User: The target is a DUF4362 domain-containing protein from Polyangium.

Target sequence: MPSEENGASSCGRETNVHGTGYDAAARACLWDAWLNGSTAGLMITMHTVEGDPISYMMRVRPGPIVDVTEDSRDRFGSPGVTRTTCKTLEKRAGSGDRFGFVLRGCDGRASEIVIP

Starting minibinder sequence: NKKEERYRRKKEEFFREVRREGAKDSLSRRHQFELAYLISLFVKEGVSLEELKELIEEFFSLFDDKEKAKELEKAYKEFVEGLIKEGKPPFIFQ

Predicted complex (target, then binder):
Amino acid sequence: MPSEENGASSCGRETNVHGTGYDAAARACLWDAWLNGSTAGLMITMHTVEGDPISYMMRVRPGPIVDVTEDSRDRFGSPGVTRTTCKTLEKRAGSGDRFGFVLRGCDGRASEIVIP
Amino acid sequence: NKKEERYRRKKEEFFREVRREGAKDSLSRRHQFELAYLISLFVKEGVSLEELKELIEEFFSLFDDKEKAKELEKAYKEFVEGLIKEGKPPFIFQ
């Protein structure tokens, strides 16, 4: 099996329901691939307290480059699918030992994208 | 009181980060995800419903769209009530 053809979610899928389901190993997998200049993917689905999913499909690849596809069902935001390519991936410390991601140098509407 | 001090420190750190980024239109979702998680932790630590409702009110007072903020504030109050009363978030998926 060509592992990179299916690499869109090679680091797995995190379903995060208000903090429950945070997957440290999956997030570390994407971060390690970024550091190594490898290709890897991670899907993180966040849930609003209203119950709307917002999915972030992240893919790191040599360049280095990080792509993110946001598929939002957010009734209080702008529902839809947005695809963005960014130049850097950074870790952002959260509560305790948790971390989120900051994407910078993006080619979309915002200079940065934060995934908590 | 170590419990009360820890609550204050975590709350102050959260709002410091929110205010640092508060001029950005992105205040709504990334900090809301963090707020929901923080509330979940505070419930487990025994923070009162009254204190958590005040926290929610303070957060949404910063939101520019006041009509949307009112709806979200209501959703968050229902969320914390569900966590305390039932030990899990209420079903708000429709």

Reply: All structures and outcomes here are computed predictions, not measurements.

User: With the starting design as the template, predict the consequence of A36Q and L72Q for target engagement.

Reply: Probably weaker predicted engagement, so the template stays. Binder Ala36, in helix 2, rests against target His18, while glutamine reaches target Val49 and hydrogen-bonds to the His47 backbone. Nearby, binder Tyr37 loses its contact with target His18 and its hydrogen bond to Arg98. In helix 4, Gln72 still touches target Phe76, as leucine does. Either change could be responsible.

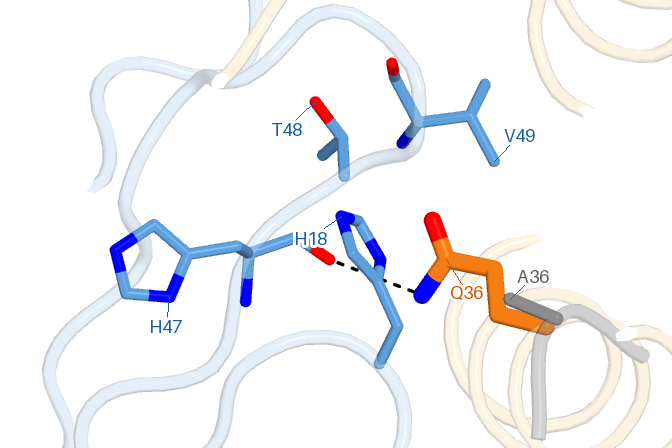
A36Q beside target His18, His47, Thr48 and Val49, with the old side chain gray, the new one orange and target residues blue. Each close-up shows one of several predicted models, with close polar atoms joined by dashes; a bond that most other predictions lack is treated as absent in the text.

User: Is the E21L, L72E variant predicted to bind more weakly than the template, or more strongly?

Reply: Far more weakly, by the prediction, and no reliable bound arrangement emerges. Leucine cannot keep the salt bridge from Glu21, in binder helix 1, to target Arg92, and Glu72 puts a charge where leucine meets target Phe76. Both are plausible costs.

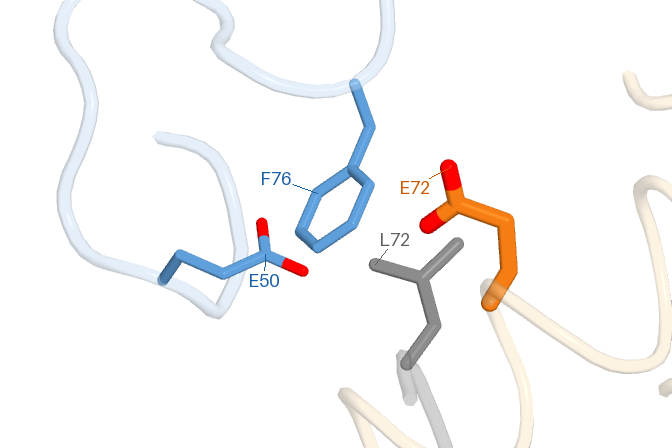
L72E with target Glu50 and Phe76.

User: Compared with the template, does the R30A, A36Q version have improved predicted binding?

Reply: No, predicted binding is on a par. In helix 2, Ala30 keeps arginine's contacts with target Val114 and Pro116, shedding both a salt bridge to Glu112 and a like-charge approach to Arg92, which may offset each other. Binder Gln36 hydrogen-bonds to target His18 and touches Val49. Neither change is kept.

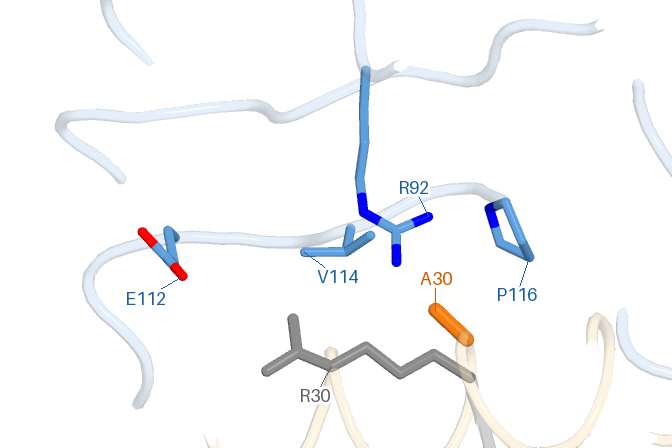
R30A with target Arg92, Glu112, Val114 and Pro116.

User: Predict what F33M with K68R does to engagement.

Reply: Much weaker engagement is expected, with no dependable placement of the binder. In the template, Phe33 of helix 2 lies against target Met46, His47, Thr48, Ile54 and Pro116, a patch that flexible methionine may fill less well. However, the change in helix 4 also replaces Lys68, which hydrogen-bonds to the backbone of target Phe76.

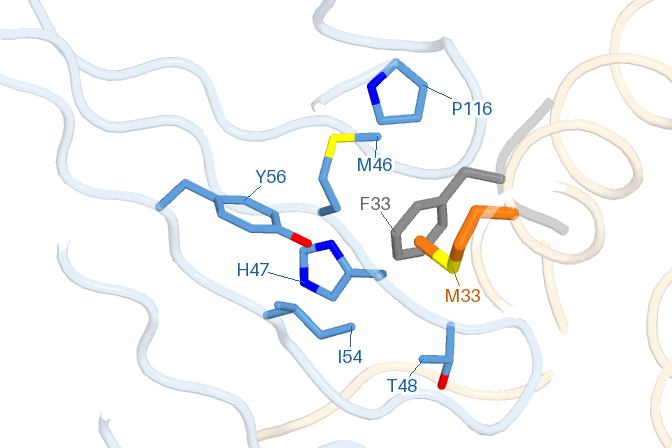
F33M with target Met46, His47, Thr48, Ile54, Tyr56 and Pro116.

User: Would A36H with K68Q weaken or strengthen modelled binding?

Reply: Weaken it greatly, most likely, and the prediction settles on no clear complex. A histidine ring may crowd the spot where binder Ala36 meets target His18, and glutamine may not reproduce the hold of binder Lys68 on target Phe76.

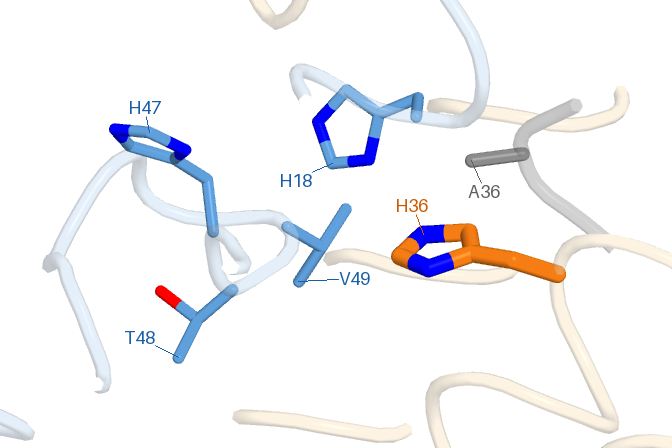
A36H with target His18, His47, Thr48 and Val49.

User: Does Y37N with S40M improve on the template?

Reply: No, modelled binding is about level, and the template stands. Binder Tyr37 touches target His18, Gly19, Ser95 and Arg98. The smaller asparagine keeps His18 and hydrogen-bonds to the Gly19 backbone. One helical turn along, binder Met40 leans on target His18, which serine only grazes, perhaps making up for the lost ring.

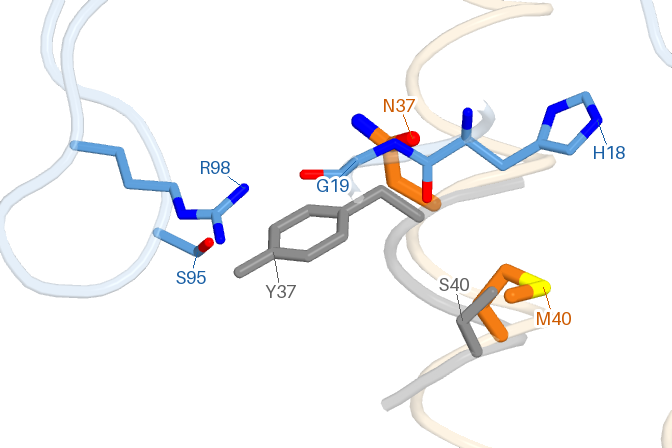
Y37N and S40M with target His18, Gly19, Ser95 and Arg98.

User: What do you predict for engagement with F33Q and Y76M?

Reply: Far weaker predicted engagement, without a trustworthy bound structure. Polar glutamine replaces binder Phe33 at a largely nonpolar patch, and helix 4 loses the Tyr76 ring that meets target Val49. Lost hydrophobic burial at either site could explain it.

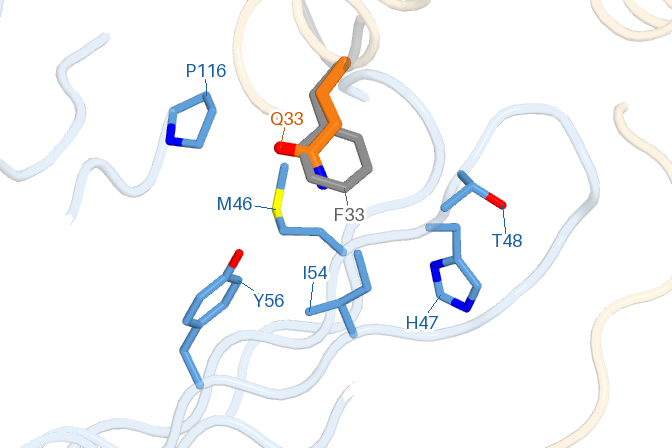
F33Q with target Met46, His47, Thr48, Ile54, Tyr56 and Pro116.

User: Is the A75R, I92L variant expected to be a weaker or a stronger binder?

Reply: Stronger, by the prediction, and it becomes the template. In helix 4, Ala75 touches only target Glu50, while arginine also reaches target Phe76 and brings positive charge near that glutamate. In the binder's loop, Ile92 grazes target Gly51, and Leu92 has no lasting contact. Elsewhere, binder Glu34 gains a salt bridge to target Arg92, and binder Arg29 trades target Glu50 for Glu70. Arg75 looks the likelier contributor, though the trial does not isolate it.

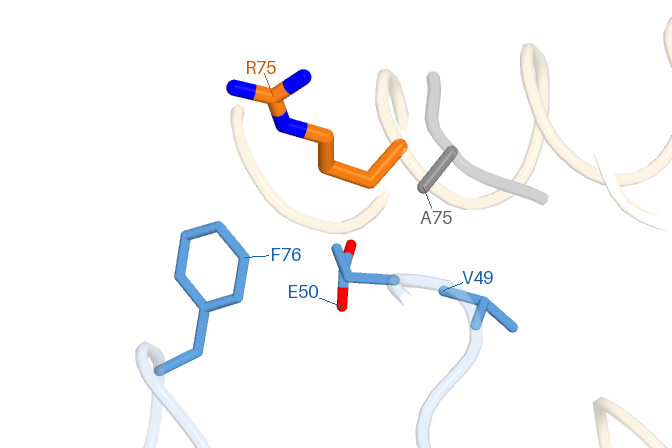
A75R with target Val49, Glu50 and Phe76.

User: Against this new template, does E21Y with R30F improve computed binding?

Reply: No, predicted binding declines sharply. Binder Tyr21 lies against target Arg92 and Val102, and binder Phe30 only brushes target Val114. The old salt bridges from these positions to target Arg92 and Glu112 disappear and the binder shifts, suggesting that two bulky rings suit this charged area poorly.

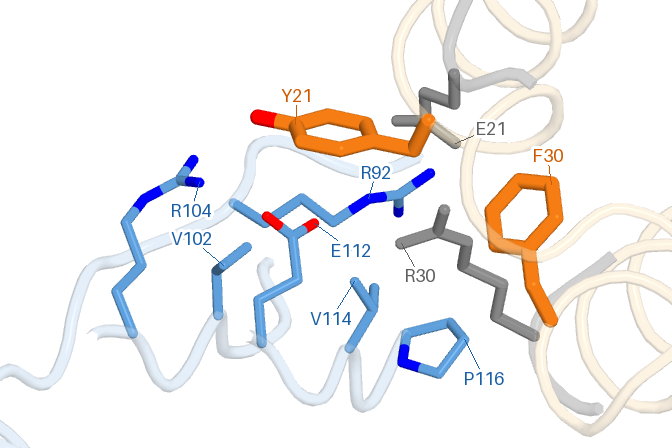
E21Y and R30F with target Arg92, Val102, Arg104, Glu112, Val114 and Pro116.

User: Predict the consequence of E34Q and F91S.

Reply: Engagement is expected to be much weaker. In helix 2, neutral Gln34 loses the salt bridge to target Arg92 and most of the contact with Pro116. In the binder's loop, Phe91 covers target His18, Val49, Glu50 and Gly51, whereas little serine holds none of them steadily. Either loss could matter.

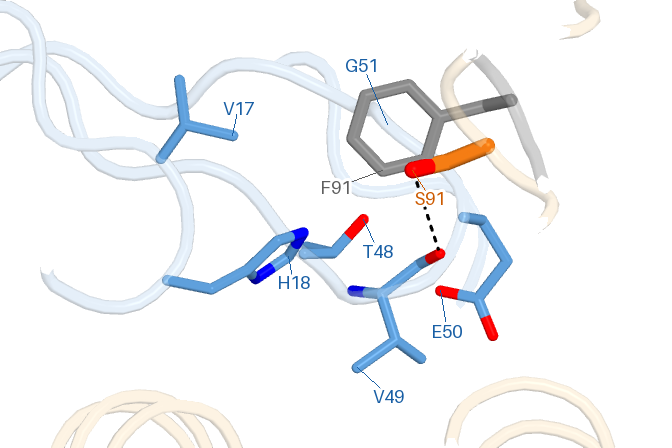
F91S with target Val17, His18, Thr48, Val49, Glu50 and Gly51.

User: Would F33I with F91T be expected to bind more weakly or more strongly?

Reply: More weakly, the prediction says. Binder Ile33 reaches only target Thr48 and Ile54, giving up the ring's contacts with Met46, His47, Tyr56 and Pro116. Binder Thr91 finds no stable partner, and the binder moves on the target. These short, branched side chains seem unable to cover the same surface as the rings.

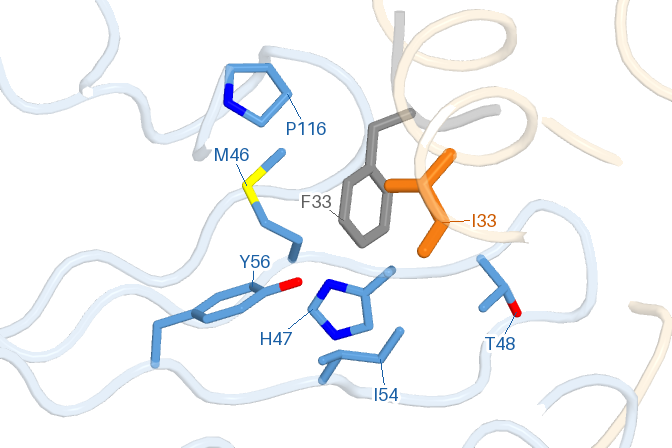
F33I with target Met46, His47, Thr48, Ile54, Tyr56 and Pro116.

User: Is modelled binding improved in the R30Q, L72I version?

Reply: No, it is predicted to be on a par, so neither change is kept. Binder Gln30 loses the salt bridge to target Glu112 but still meets Val114 and Pro116, again suggesting that the bridge is dispensable. On this template, binder position 72 has no persistent target contact as either leucine or isoleucine.

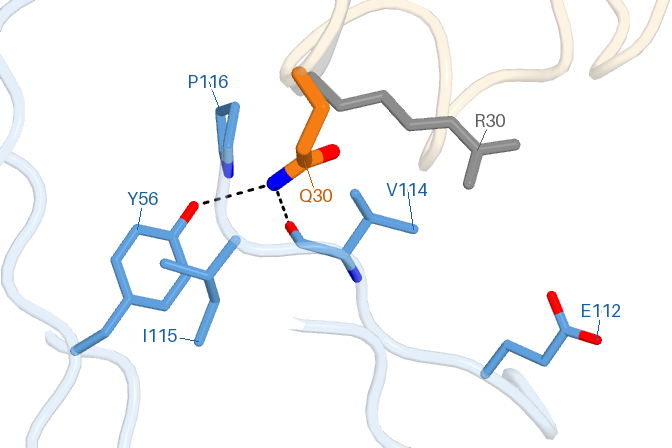
R30Q with target Tyr56, Glu112, Val114, Ile115 and Pro116.

User: Predict how F33I with F91L affects engagement.

Reply: Predicted engagement is far weaker. Binder Ile33 touches only target Thr48, and binder Leu91 keeps none of phenylalanine's steady contacts. The binder slides, and its Arg29 leaves target Ile54 and Glu70. Being hydrophobic is apparently not enough for this pair of positions.

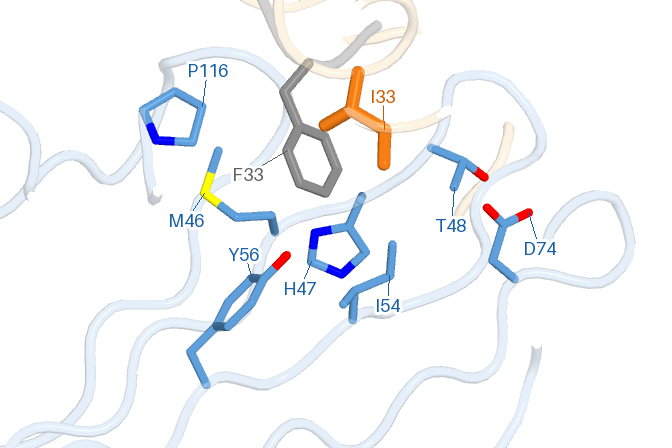
F33I with target Met46, His47, Thr48, Ile54, Tyr56, Asp74 and Pro116.

User: Would F33Y with F79L make predicted binding weaker or stronger?

Reply: Much weaker, as modelled, with no convincing complex to inspect. Tyrosine keeps the ring at binder position 33 but adds a hydroxyl that may be hard to bury. In helix 4, leucine replaces the Phe79 ring that meets target His18 and Val49, so the hydroxyl cannot be singled out.

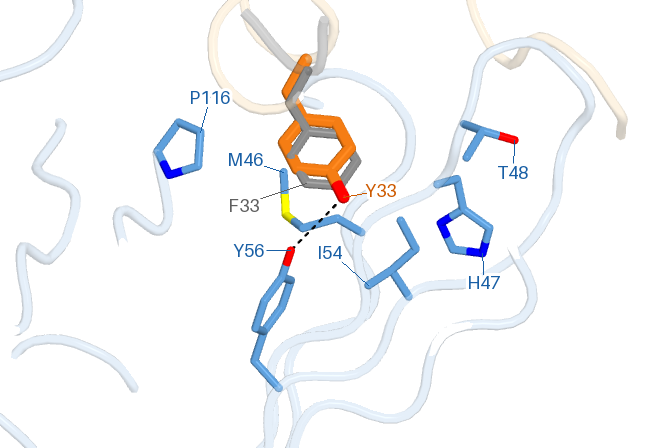
F33Y with target Met46, His47, Thr48, Ile54, Tyr56 and Pro116.

User: Is E34Y with L41F predicted to bind better than the template?

Reply: No, computed binding falls steeply. Binder Tyr34 still touches target Pro116 but cannot form glutamate's salt bridge with Arg92. Further along helix 2, Leu41 skims target Ser95, while Phe41 makes no lasting contact. The binder is displaced, and as in the E34Q trial, the missing charge is a plausible cause.

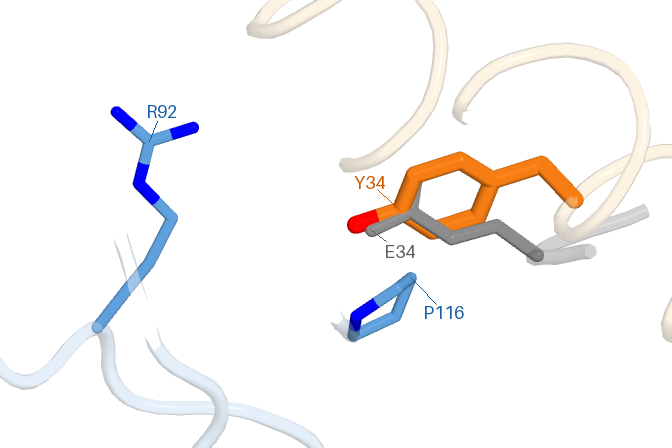
E34Y with target Arg92 and Pro116.

User: Predict the consequence of R30A and Y76F for engagement.

Reply: Stronger engagement is expected, and both changes enter the template. Binder Ala30 keeps target Val114 and Pro116 without the Glu112 salt bridge. The binder's Phe76 meets target Val49 as tyrosine does, minus the hydroxyl, which may suit that nonpolar neighbor. Target Tyr56 gains a hydrogen bond from binder Arg29 and loses contact with binder Phe33. These small differences do not clearly explain the gain.

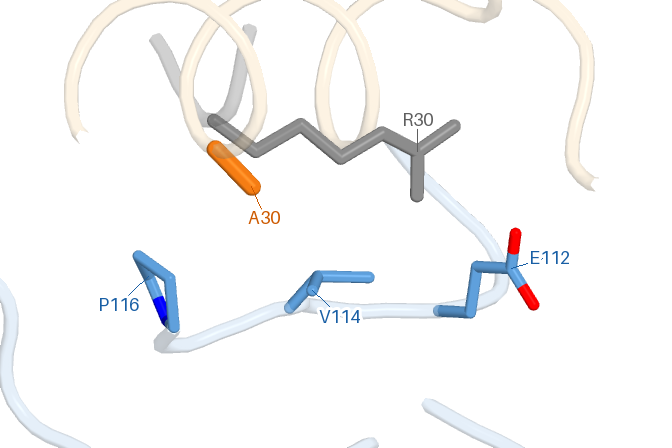
R30A with target Glu112, Val114 and Pro116.

User: Is the S40A, L92V variant predicted to bind more weakly or more strongly than that template?

Reply: More strongly, as computed, and both changes carry forward. Unlike leucine, binder Val92 holds onto the target, through a backbone-to-backbone hydrogen bond with Glu50. Valine's preference for an extended backbone may help. Binder Ala40 only skims target His18, as serine does, but could stabilize helix 2. Binder Pro89 loses its contact with that histidine.

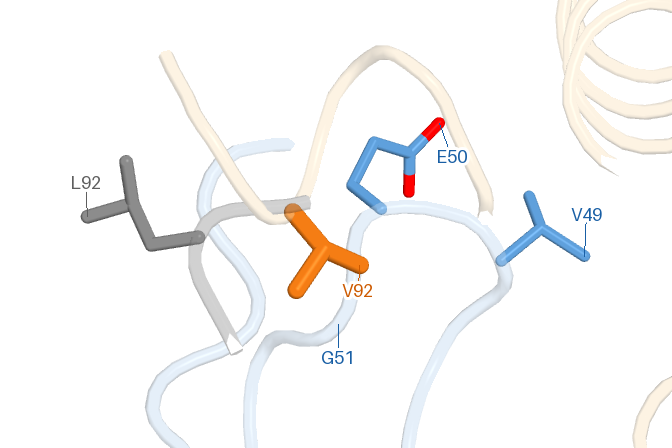
L92V with target Val49, Glu50 and Gly51.

User: Compared with the template, does E21R with E34D improve predicted binding?

Reply: No, binding is expected to decline, so the template stays. Binder Arg21 gains a salt bridge to target Glu112 but loses the one to Arg92, and now sits near the positive charges of both Arg92 and Arg104. Binder Asp34 keeps glutamate's contacts with target Arg92 and Pro116, so repulsion at position 21 is the likelier cause.

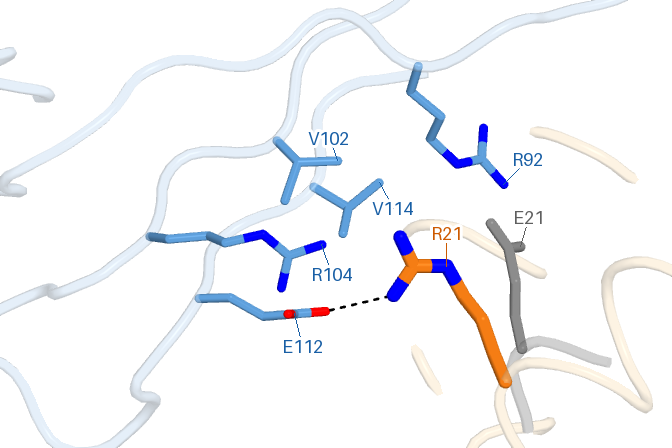
E21R with target Arg92, Val102, Arg104, Glu112 and Val114.

User: Which design is best overall?

Reply: The template carrying R30A, S40A, A75R, Y76F and I92V, which is predicted to bind far better than the start.

Its sequence is: NKKEERYRRKKEEFFREVRREGAKDSLSRAHQFELAYLIALFVKEGVSLEELKELIEEFFSLFDDKEKAKELEKRFKEFVEGLIKEGKPPFVFQ

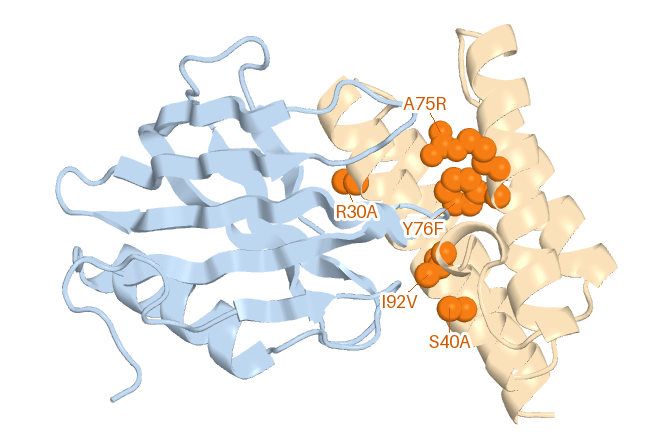
The whole final complex, with the target pale blue, the binder pale orange and side chains that differ from the start as orange spheres.

User: What does this target want from a binder?

Reply: The predictions favor aromatic rings flanked by matched charges, though paired changes leave each position's role an inference. In helix 2, they favor Phe33 against target Met46, His47, Ile54 and Pro116, and every trial replacing it fares worse. Binder Phe76 and Phe79 cover target Val49, while binder Phe91, Arg75 and the Val92 backbone gather around target Glu50.

Around these, they favor acidic side chains at binder positions 21 and 34 facing target Arg92, and binder Arg29 pairing with target Glu70 and Tyr56. Alanine suffices at binder positions 30, 36 and 40, and Tyr37 can give way to asparagine when Met40 accompanies it.

The predictions argue against shrinking the binder's rings at 33 and 91, removing or reversing the negative charges facing target Arg92, and introducing rings at binder positions 21, 30, 34 or 36.